User: Which surface of the target does this minibinder cover? The target is a glutaredoxin from Negativicutes.

Target: MKNIKIFILHGCPYCHNAMKAWKELTAQEAYQGMTAEWIYEDEHPESAKGFDHYYCPSIFVDETKVYEAHPGDSYEVTAEKVREALNLAR

Starting binder: SWKKYIDKVEDLFEEFKNLDEDKETQYKRMLEIHEEILEIEQKALELVKDDPEEEKEVRKYFKEAIIRLYRDMLAKLGGFPDAYLNQ

Structure prediction before any mutation:
């Protein structure tokens, strides 16, 4: 029931990993029907107001930051954080 | 004031614009520039730490700078290199 916001940029490989992980995880019965607000900051920079972060992807559950990617994060790190966000939000 | 750091950020954009390397090398440098811009932001935030309105202005500028960096990369390179797919 909590809201998931995911801030992303076009051309970011770590954002690609988060999108892939989200698709795979929400195909599982445990997360079926869960949604997130995917916010492209390069298109909507004003949408990040009030959400303090420096790297994309950044994942918030309500107003709490669950994940902020850093260069070198593996797919598995990102997928684990996406799962954590899904668990916190349901 | 903190606006002296804008010149440093502009130097980084000019560096990226003038790179004459393969796509993977340029993208790797773009990622390093991303980190350098954020380091510059921390210095700017220190200068304005007691002024919340100026802190907001600093954070806005640097957020826009990161967005610009990625837009410049897309215009120049077309996207991240294949080596970054499914890392």
């Amino acid at each position: 029931m909590k809201n998931i916001k995911i801030f992303i940029l076009h051309g970011c490989p770590y954002c690609h990993n988060a999108m892939k992980a989200w698709k795979e995880l929400t195909a599982q019965e445990a997360y079926q029907g869960m949604t997130a607000e995917w916010i492209y900051e390069d298109e909507h920079p004003e949408s990040a107001k009030g959400f303090d972060h420096y790297y994309c992807p950044s994942i918030f559950v309500d107003e709490t930051k669950v994940y902020e990617a850093h260069p070198g994060d593996s797919y598995e790190v990102t997928a684990e954080k996406v799962r954590e966000a899904l668990n916190l939000a349901r | 004031s903190w606006k002296k750091y804008i010149d440093k950020v502009e130097d980084l954009f000019e560096e990226f614009k003038n790179l004459d390397e393969d796509k993977e090398t340029q993208y790797k440098r773009m990622l390093e520039i991303h980190e350098e811009i954020l380091e510059i932001e921390q210095k700017a935030l220190e200068l304005v730490k007691d002024d919340p309105e100026e802190e907001k202005e600093v954070r806005k500028y640097f957020k826009e700078a990161i967005i610009r960096l990625y837009r410049d990369m897309l215009a120049k390179l077309g996207g991240f290199p294949d080596a970054y797919l499914n890392q």

Reply: It covers the target's Cys12-Pro13-Tyr14-Cys15 region and the loop just before it, an acidic patch at Glu41 and Asp42, and a loop carrying His53, Tyr54 and Tyr55. The structures and binding effects described here all come from a prediction model, so they are plausible estimates rather than measurements.

User: With the starting binder as the parent sequence, what does p.Ile66Leu + p.Tyr70Met do?

Reply: The candidate is predicted to bind worse. In the parent, binder Tyr70 rests against target Leu9 and Cys12, while Ile66 grazes that leucine. The candidate has no reliable placement. Losing the aromatic ring may matter, but the two changes cannot be separated.

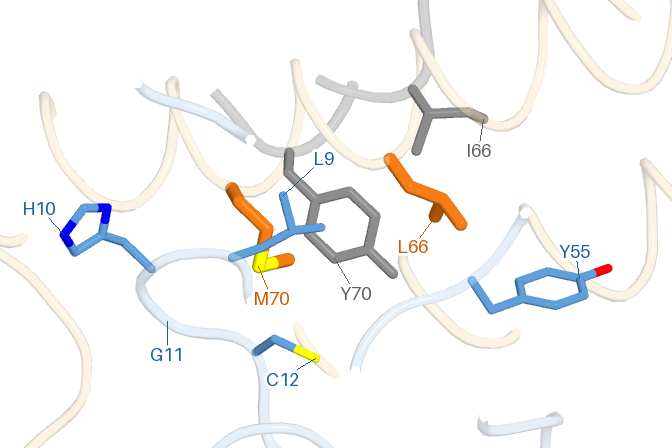
The changes p.Ile66Leu + p.Tyr70Met near target Leu9, Cys12 and Tyr55, with old side chains gray, new ones orange and target residues blue. These views use one predicted model apiece and draw its polar contacts as dashes; the text goes by what most predictions agree on, which may be fewer bonds.

User: And p.Leu38Met + p.Lys63Tyr?

Reply: It underperforms in silico. Binder Leu38 lies against target Tyr54 and Tyr55, and binder Lys63 forms a salt bridge with target Glu41 and hydrogen bonds with target His53. Tyrosine cannot supply that charge, though the model finds no dependable pose to show what replaces these contacts.

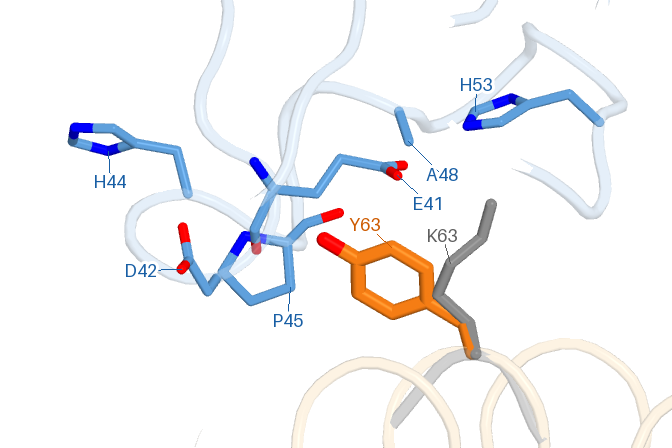
The change p.Lys63Tyr, overlaid on the parent's pose, near target Glu41, Asp42 and His53.

User: What about p.Lys60Gln?

Reply: Predicted affinity is about the same, so the parent sequence stays. Neither side chain holds a lasting contact with the target. Binder Ile67 loses touch with target Pro45, apparently at little cost.

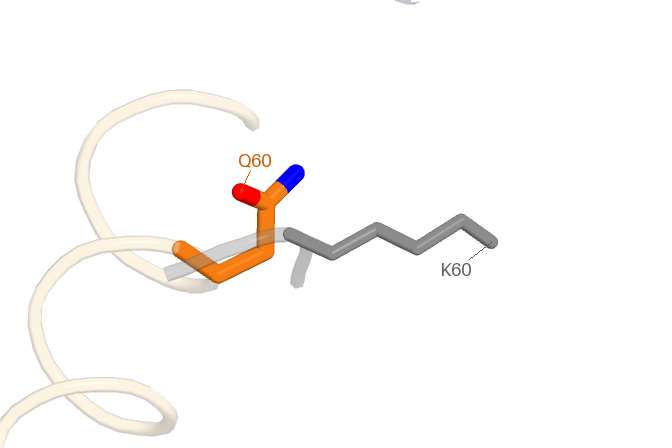
The change p.Lys60Gln, with no target residue close enough to draw.

User: How does p.Lys63Glu + p.Arg71Phe fare?

Reply: It comes out behind in the prediction, with no trustworthy pose. Glutamate puts a negative charge where binder Lys63 pairs with target Glu41, and phenylalanine cannot make binder Arg71's hydrogen bond to the backbone of target Asp42. Either could be responsible.

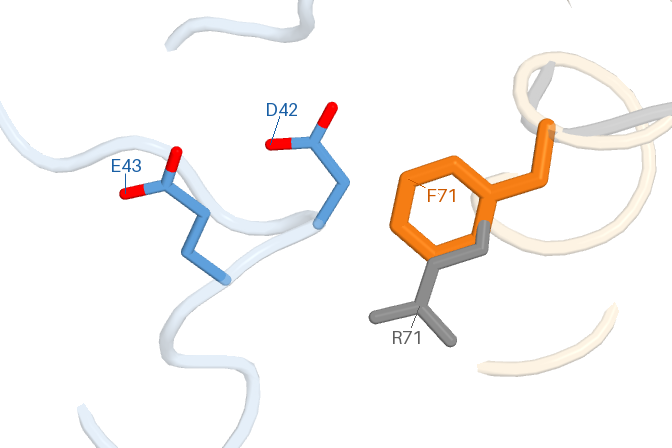
The change p.Arg71Phe, overlaid on the parent's pose, beside target Asp42 and Glu43.

User: What happens with p.Glu35Asp?

Reply: It comes out level in the prediction and is not kept. Binder Glu35 leans on target Tyr55, whereas the shorter aspartate hydrogen-bonds to it, seemingly an even trade.

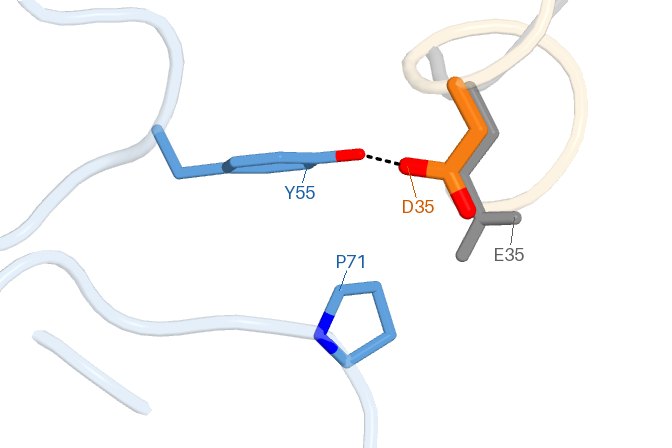
The change p.Glu35Asp beside target Tyr55 and Pro71.

User: And p.Gly79Asp?

Reply: This candidate is predicted to bind far better and becomes the parent sequence. Binder Gly79, in helix 4, has no stable target contact, and aspartate only brushes target Gly11, too little to explain the gain. Replacing a flexible glycine may steady the helix.

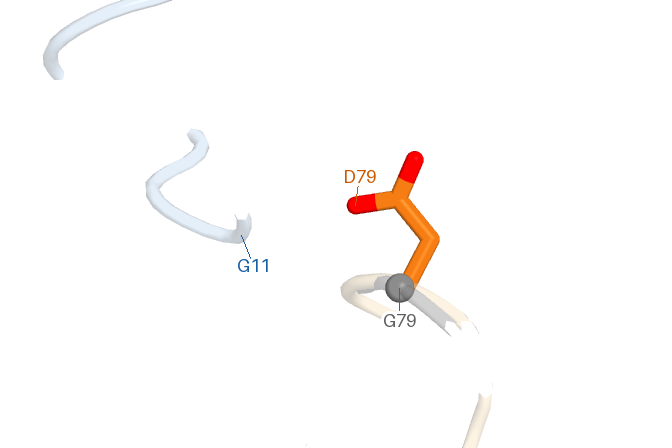
The change p.Gly79Asp near target Gly11.

User: What does p.Phe80Leu do?

Reply: Predicted affinity is lower. Binder Phe80 covers target Gly11, Cys12, Pro13 and His16, while leucine keeps none of these contacts, suggesting that this pose relies on the broad ring. The binder shifts: its His34 leaves target Tyr54 and Tyr55, and its Leu31 meets target Pro13.

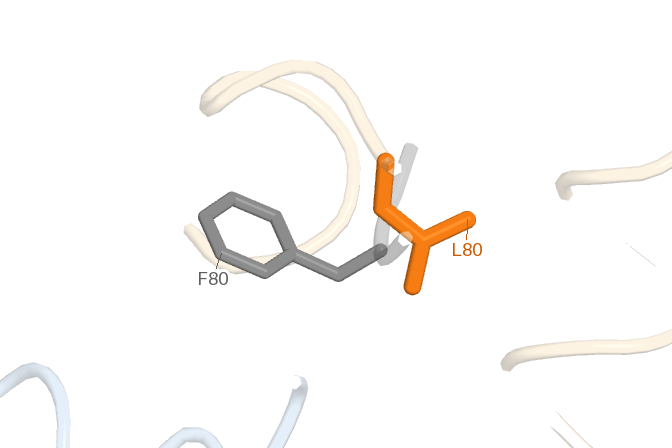
The change p.Phe80Leu, with the parent overlaid on the new pose and no target residue close enough to draw.

User: How about p.Arg71Met?

Reply: It is predicted to bind far worse. Binder Arg71 donates a hydrogen bond to the backbone of target Asp42, whereas methionine merely lies against that residue. A positively charged donor probably suits this acidic patch better than a nonpolar chain.

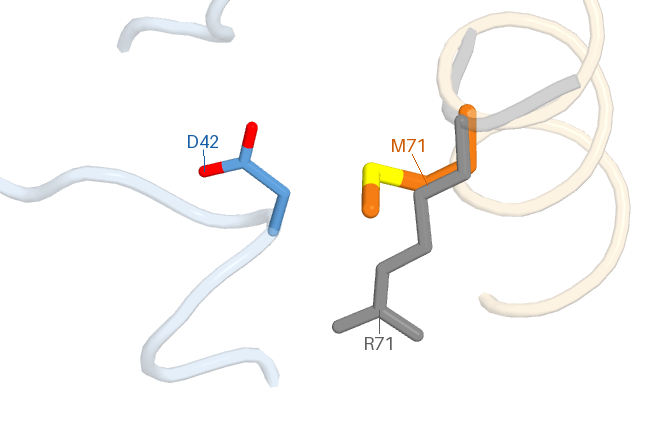
The change p.Arg71Met beside target Asp42.

User: What about p.Glu21Gly + p.Leu74Tyr + p.Asp82Glu?

Reply: It outperforms the parent in silico, and all three changes carry forward. Binder position 21 has no lasting target contact either way. Binder Leu74 sits against target His10 and Gly11, while tyrosine only skims the histidine, and the new Glu82 lightly reaches both where aspartate does not.

The pose also moves. Binder Leu31 gains target Pro13, binder Glu41 hydrogen-bonds to target Tyr55, and binder Arg59 settles against target Tyr54, while binder Tyr27 and His34 give up contacts. This rearrangement may explain the gain, but no single change can be credited.

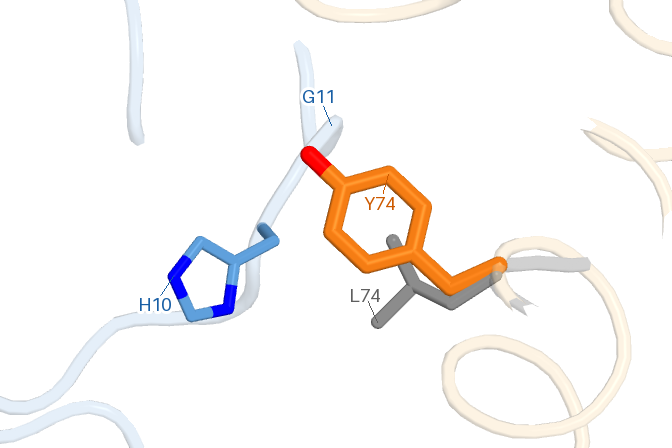
The change p.Leu74Tyr near target His10 and Gly11, with the parent overlaid on the new pose.

User: And p.Lys63Pro?

Reply: It comes out far behind in the prediction. Binder Lys63 pairs with target Glu41, bonds to the backbone of target His53 and lies along target Tyr54. Proline does none of this and may also distort helix 3.

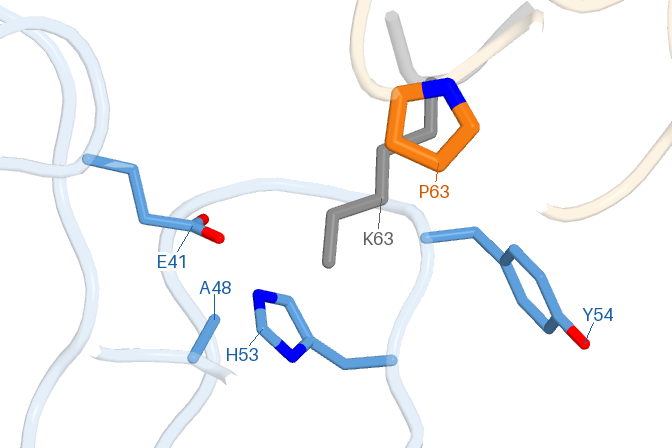
The change p.Lys63Pro near target Glu41, His53 and Tyr54.

User: How does p.Phe13Leu + p.Lys60Gln fare?

Reply: Predicted affinity is higher, making this the parent sequence. Binder position 13 stays off the interface, and position 60 grazes target Tyr54 before and after, so their contacts offer no explanation. Elsewhere, binder Arg59 gains a hydrogen bond to target Tyr55, and binder Met73 and Pro81 close onto target Gly11, while binder Leu38, Arg71 and Leu85 lose some packing. The neutral result for p.Lys60Gln alone hints at repacking around binder Leu13, but it comes from a different parent.

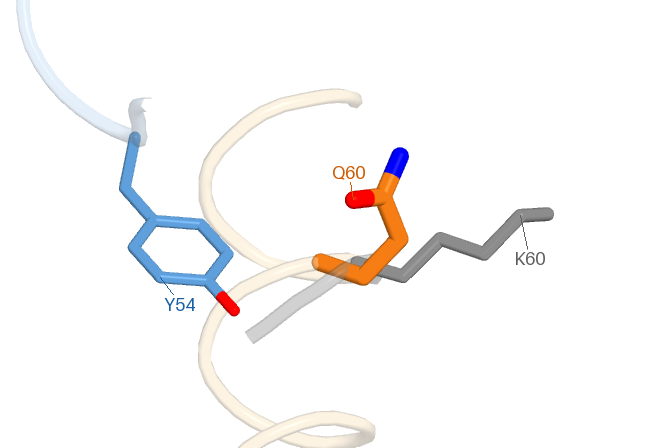
The change p.Lys60Gln near target Tyr54.

User: What does p.Tyr27Thr + p.Ile67Leu do?

Reply: It underperforms badly in silico, and the model cannot place it with confidence. Binder Tyr27 hydrogen-bonds to the backbone of target Gly11, probably beyond threonine's reach. Binder Ile67 only brushes target Leu9, Glu41 and Asp42, but its replacement may contribute too.

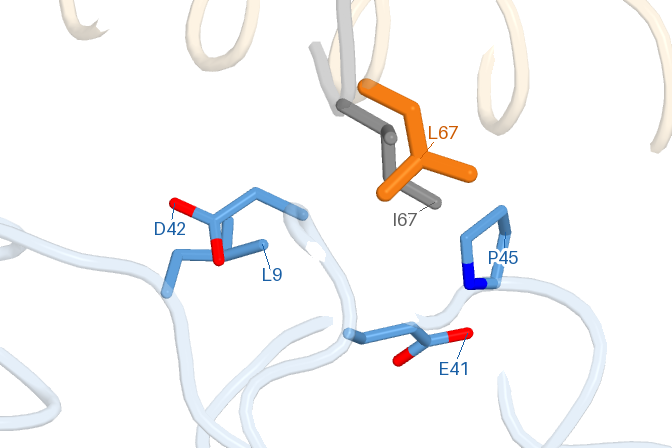
The change p.Ile67Leu near target Leu9, Glu41 and Asp42.

User: What about p.Met73Tyr?

Reply: Predicted affinity is much lower. Binder Met73 fits against target Gly11, while tyrosine makes only glancing contact there and with target His10. Binder Tyr70 also loses target Gly11, and binder Leu85 loses target Pro13, despite new contacts elsewhere. A rigid ring may fit this loop less well than a flexible chain.

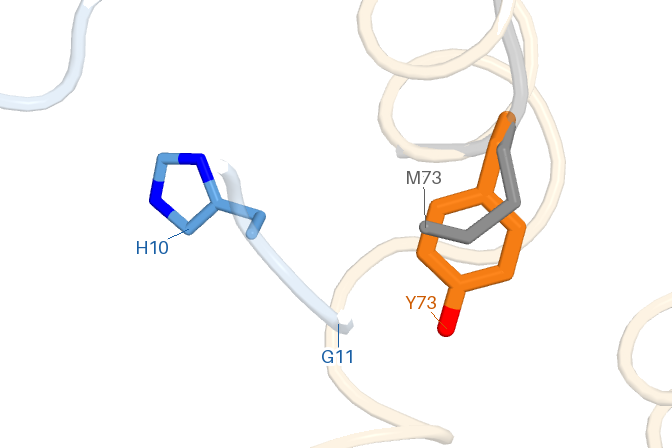
The change p.Met73Tyr beside target His10 and Gly11.

User: And p.Leu31Tyr?

Reply: The candidate is predicted to bind far worse. Tyrosine keeps leucine's contact with target Pro13 and adds a hydrogen bond to the backbone of target Gly11. However, binder Tyr27 loses its own bond to that backbone, and binder Leu85 leaves target Pro13. The larger ring seems to displace its neighbours.

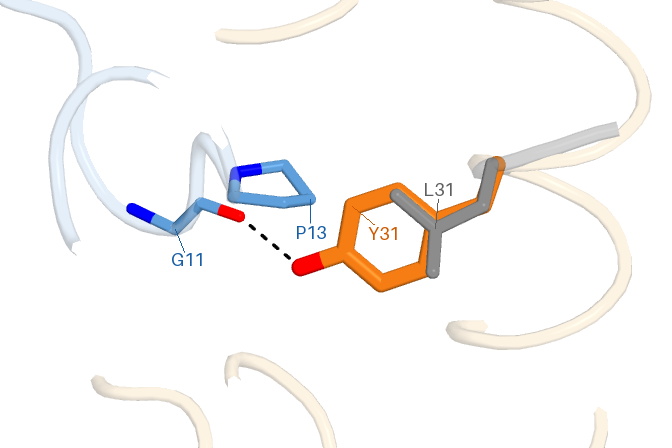
The change p.Leu31Tyr beside target Gly11 and Pro13.

User: What happens with p.Glu41Ile in the binder?

Reply: It comes out behind by a wide margin in the prediction. Binder Glu41 both lies against target Tyr55 and hydrogen-bonds to it, whereas isoleucine hardly reaches it. Binder Arg59 loses its bond to the same tyrosine, suggesting a shared polar network, and binder Met73 and Pro81 leave target Gly11. Regained contacts at binder Leu38 and Arg71 apparently do not compensate.

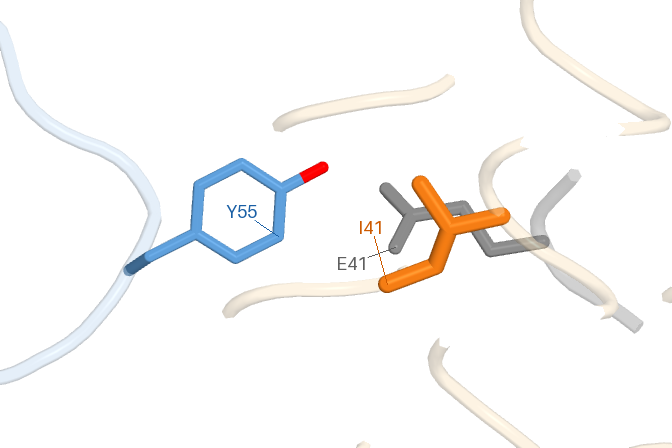
The change p.Glu41Ile beside target Tyr55.

User: How about p.Glu35Val + p.Pro81Lys?

Reply: It strongly underperforms in silico. Binder position 35 loses a faint contact with target Tyr14, while lysine keeps proline's contact with target Gly11 and adds target His10. These contacts do not explain the drop. Valine's weak helix preference or the loss of proline's rigidity might.

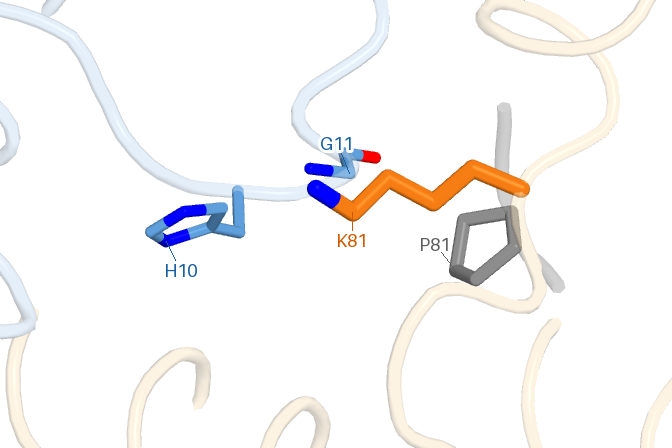
The change p.Pro81Lys beside target His10 and Gly11.

User: What does p.Met73His do?

Reply: It is predicted to bind worse. Methionine's packing against target Gly11 gives way to a light touch on target His10 and Gly11, although binder Tyr27 and Tyr74 gain contacts. This echoes tyrosine at the same position and supports the idea that rings fit poorly here.

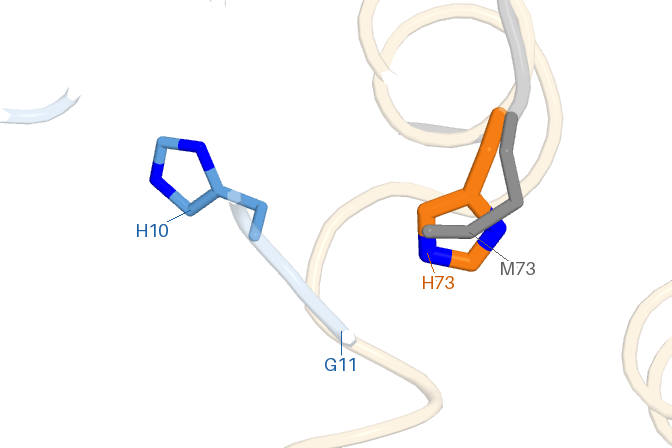
The change p.Met73His beside target His10 and Gly11.

User: And p.Arg59Gln + p.Lys63Glu + p.Arg71Asn?

Reply: Predicted affinity is far lower, and no credible pose emerges. In the parent, binder Arg59 engages target Tyr54 and Tyr55, Lys63 pairs with target Glu41, and Arg71 grazes target Asp42. Removing three positive charges and adding a negative one probably suits this acidic surface poorly, though each change's share is unknown.

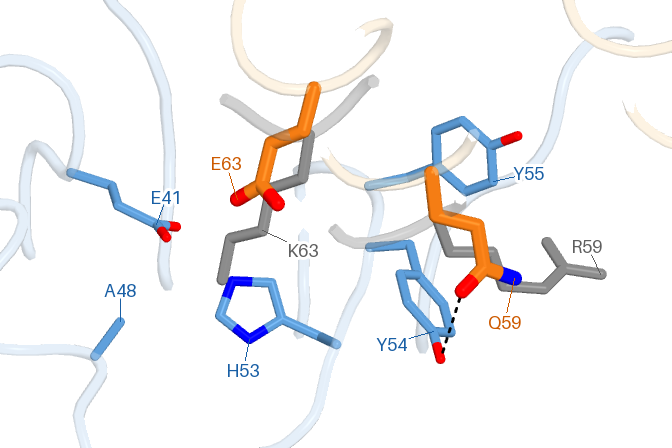
The changes p.Arg59Gln + p.Lys63Glu near target Glu41, His53, Tyr54 and Tyr55.

User: Which design is best overall?

Reply: It is the one carrying p.Phe13Leu + p.Glu21Gly + p.Lys60Gln + p.Leu74Tyr + p.Gly79Asp + p.Asp82Glu. It is predicted to bind far better than the start, with a confidently modelled interface.

Final binder: SWKKYIDKVEDLLEEFKNLDGDKETQYKRMLEIHEEILEIEQKALELVKDDPEEEKEVRQYFKEAIIRLYRDMYAKLGDFPEAYLNQ

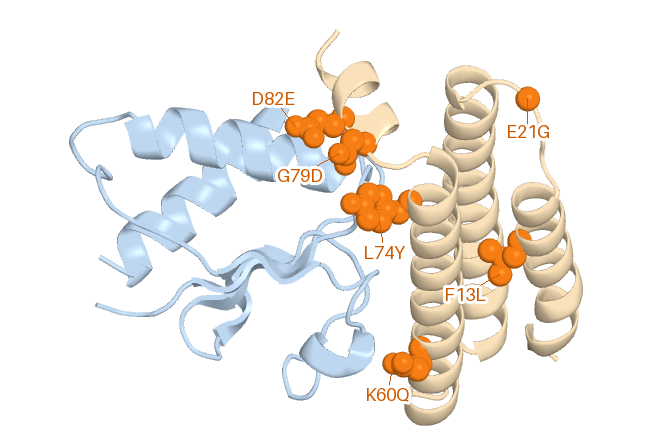
The whole final complex, with the target pale blue, the binder pale orange and side chains that differ from the start as orange spheres.

User: What does this target want from a binder?

Reply: Around target Leu9 to His16, the predictions favor close packing by binder Leu31, Tyr70, Met73, Tyr74, Pro81 and Leu85, with binder Tyr27 hydrogen-bonding to the target backbone. They also favor aspartate over glycine at binder position 79, the only gain traced to a single change.

Across the rest of the site, they favor mostly charged side chains: binder Lys63 against target Glu41 and His53, and binder Glu41 and Arg59 bonded to target Tyr55, with binder Leu38 resting on target Pro71. Arginine is preferred over methionine at binder position 71, though its final contact is slight.

The predictions argue against stripping positive charge from helix 3 or putting proline at binder position 63, against rings at binder positions 31 and 73, and against trading binder Glu41 for a nonpolar side chain.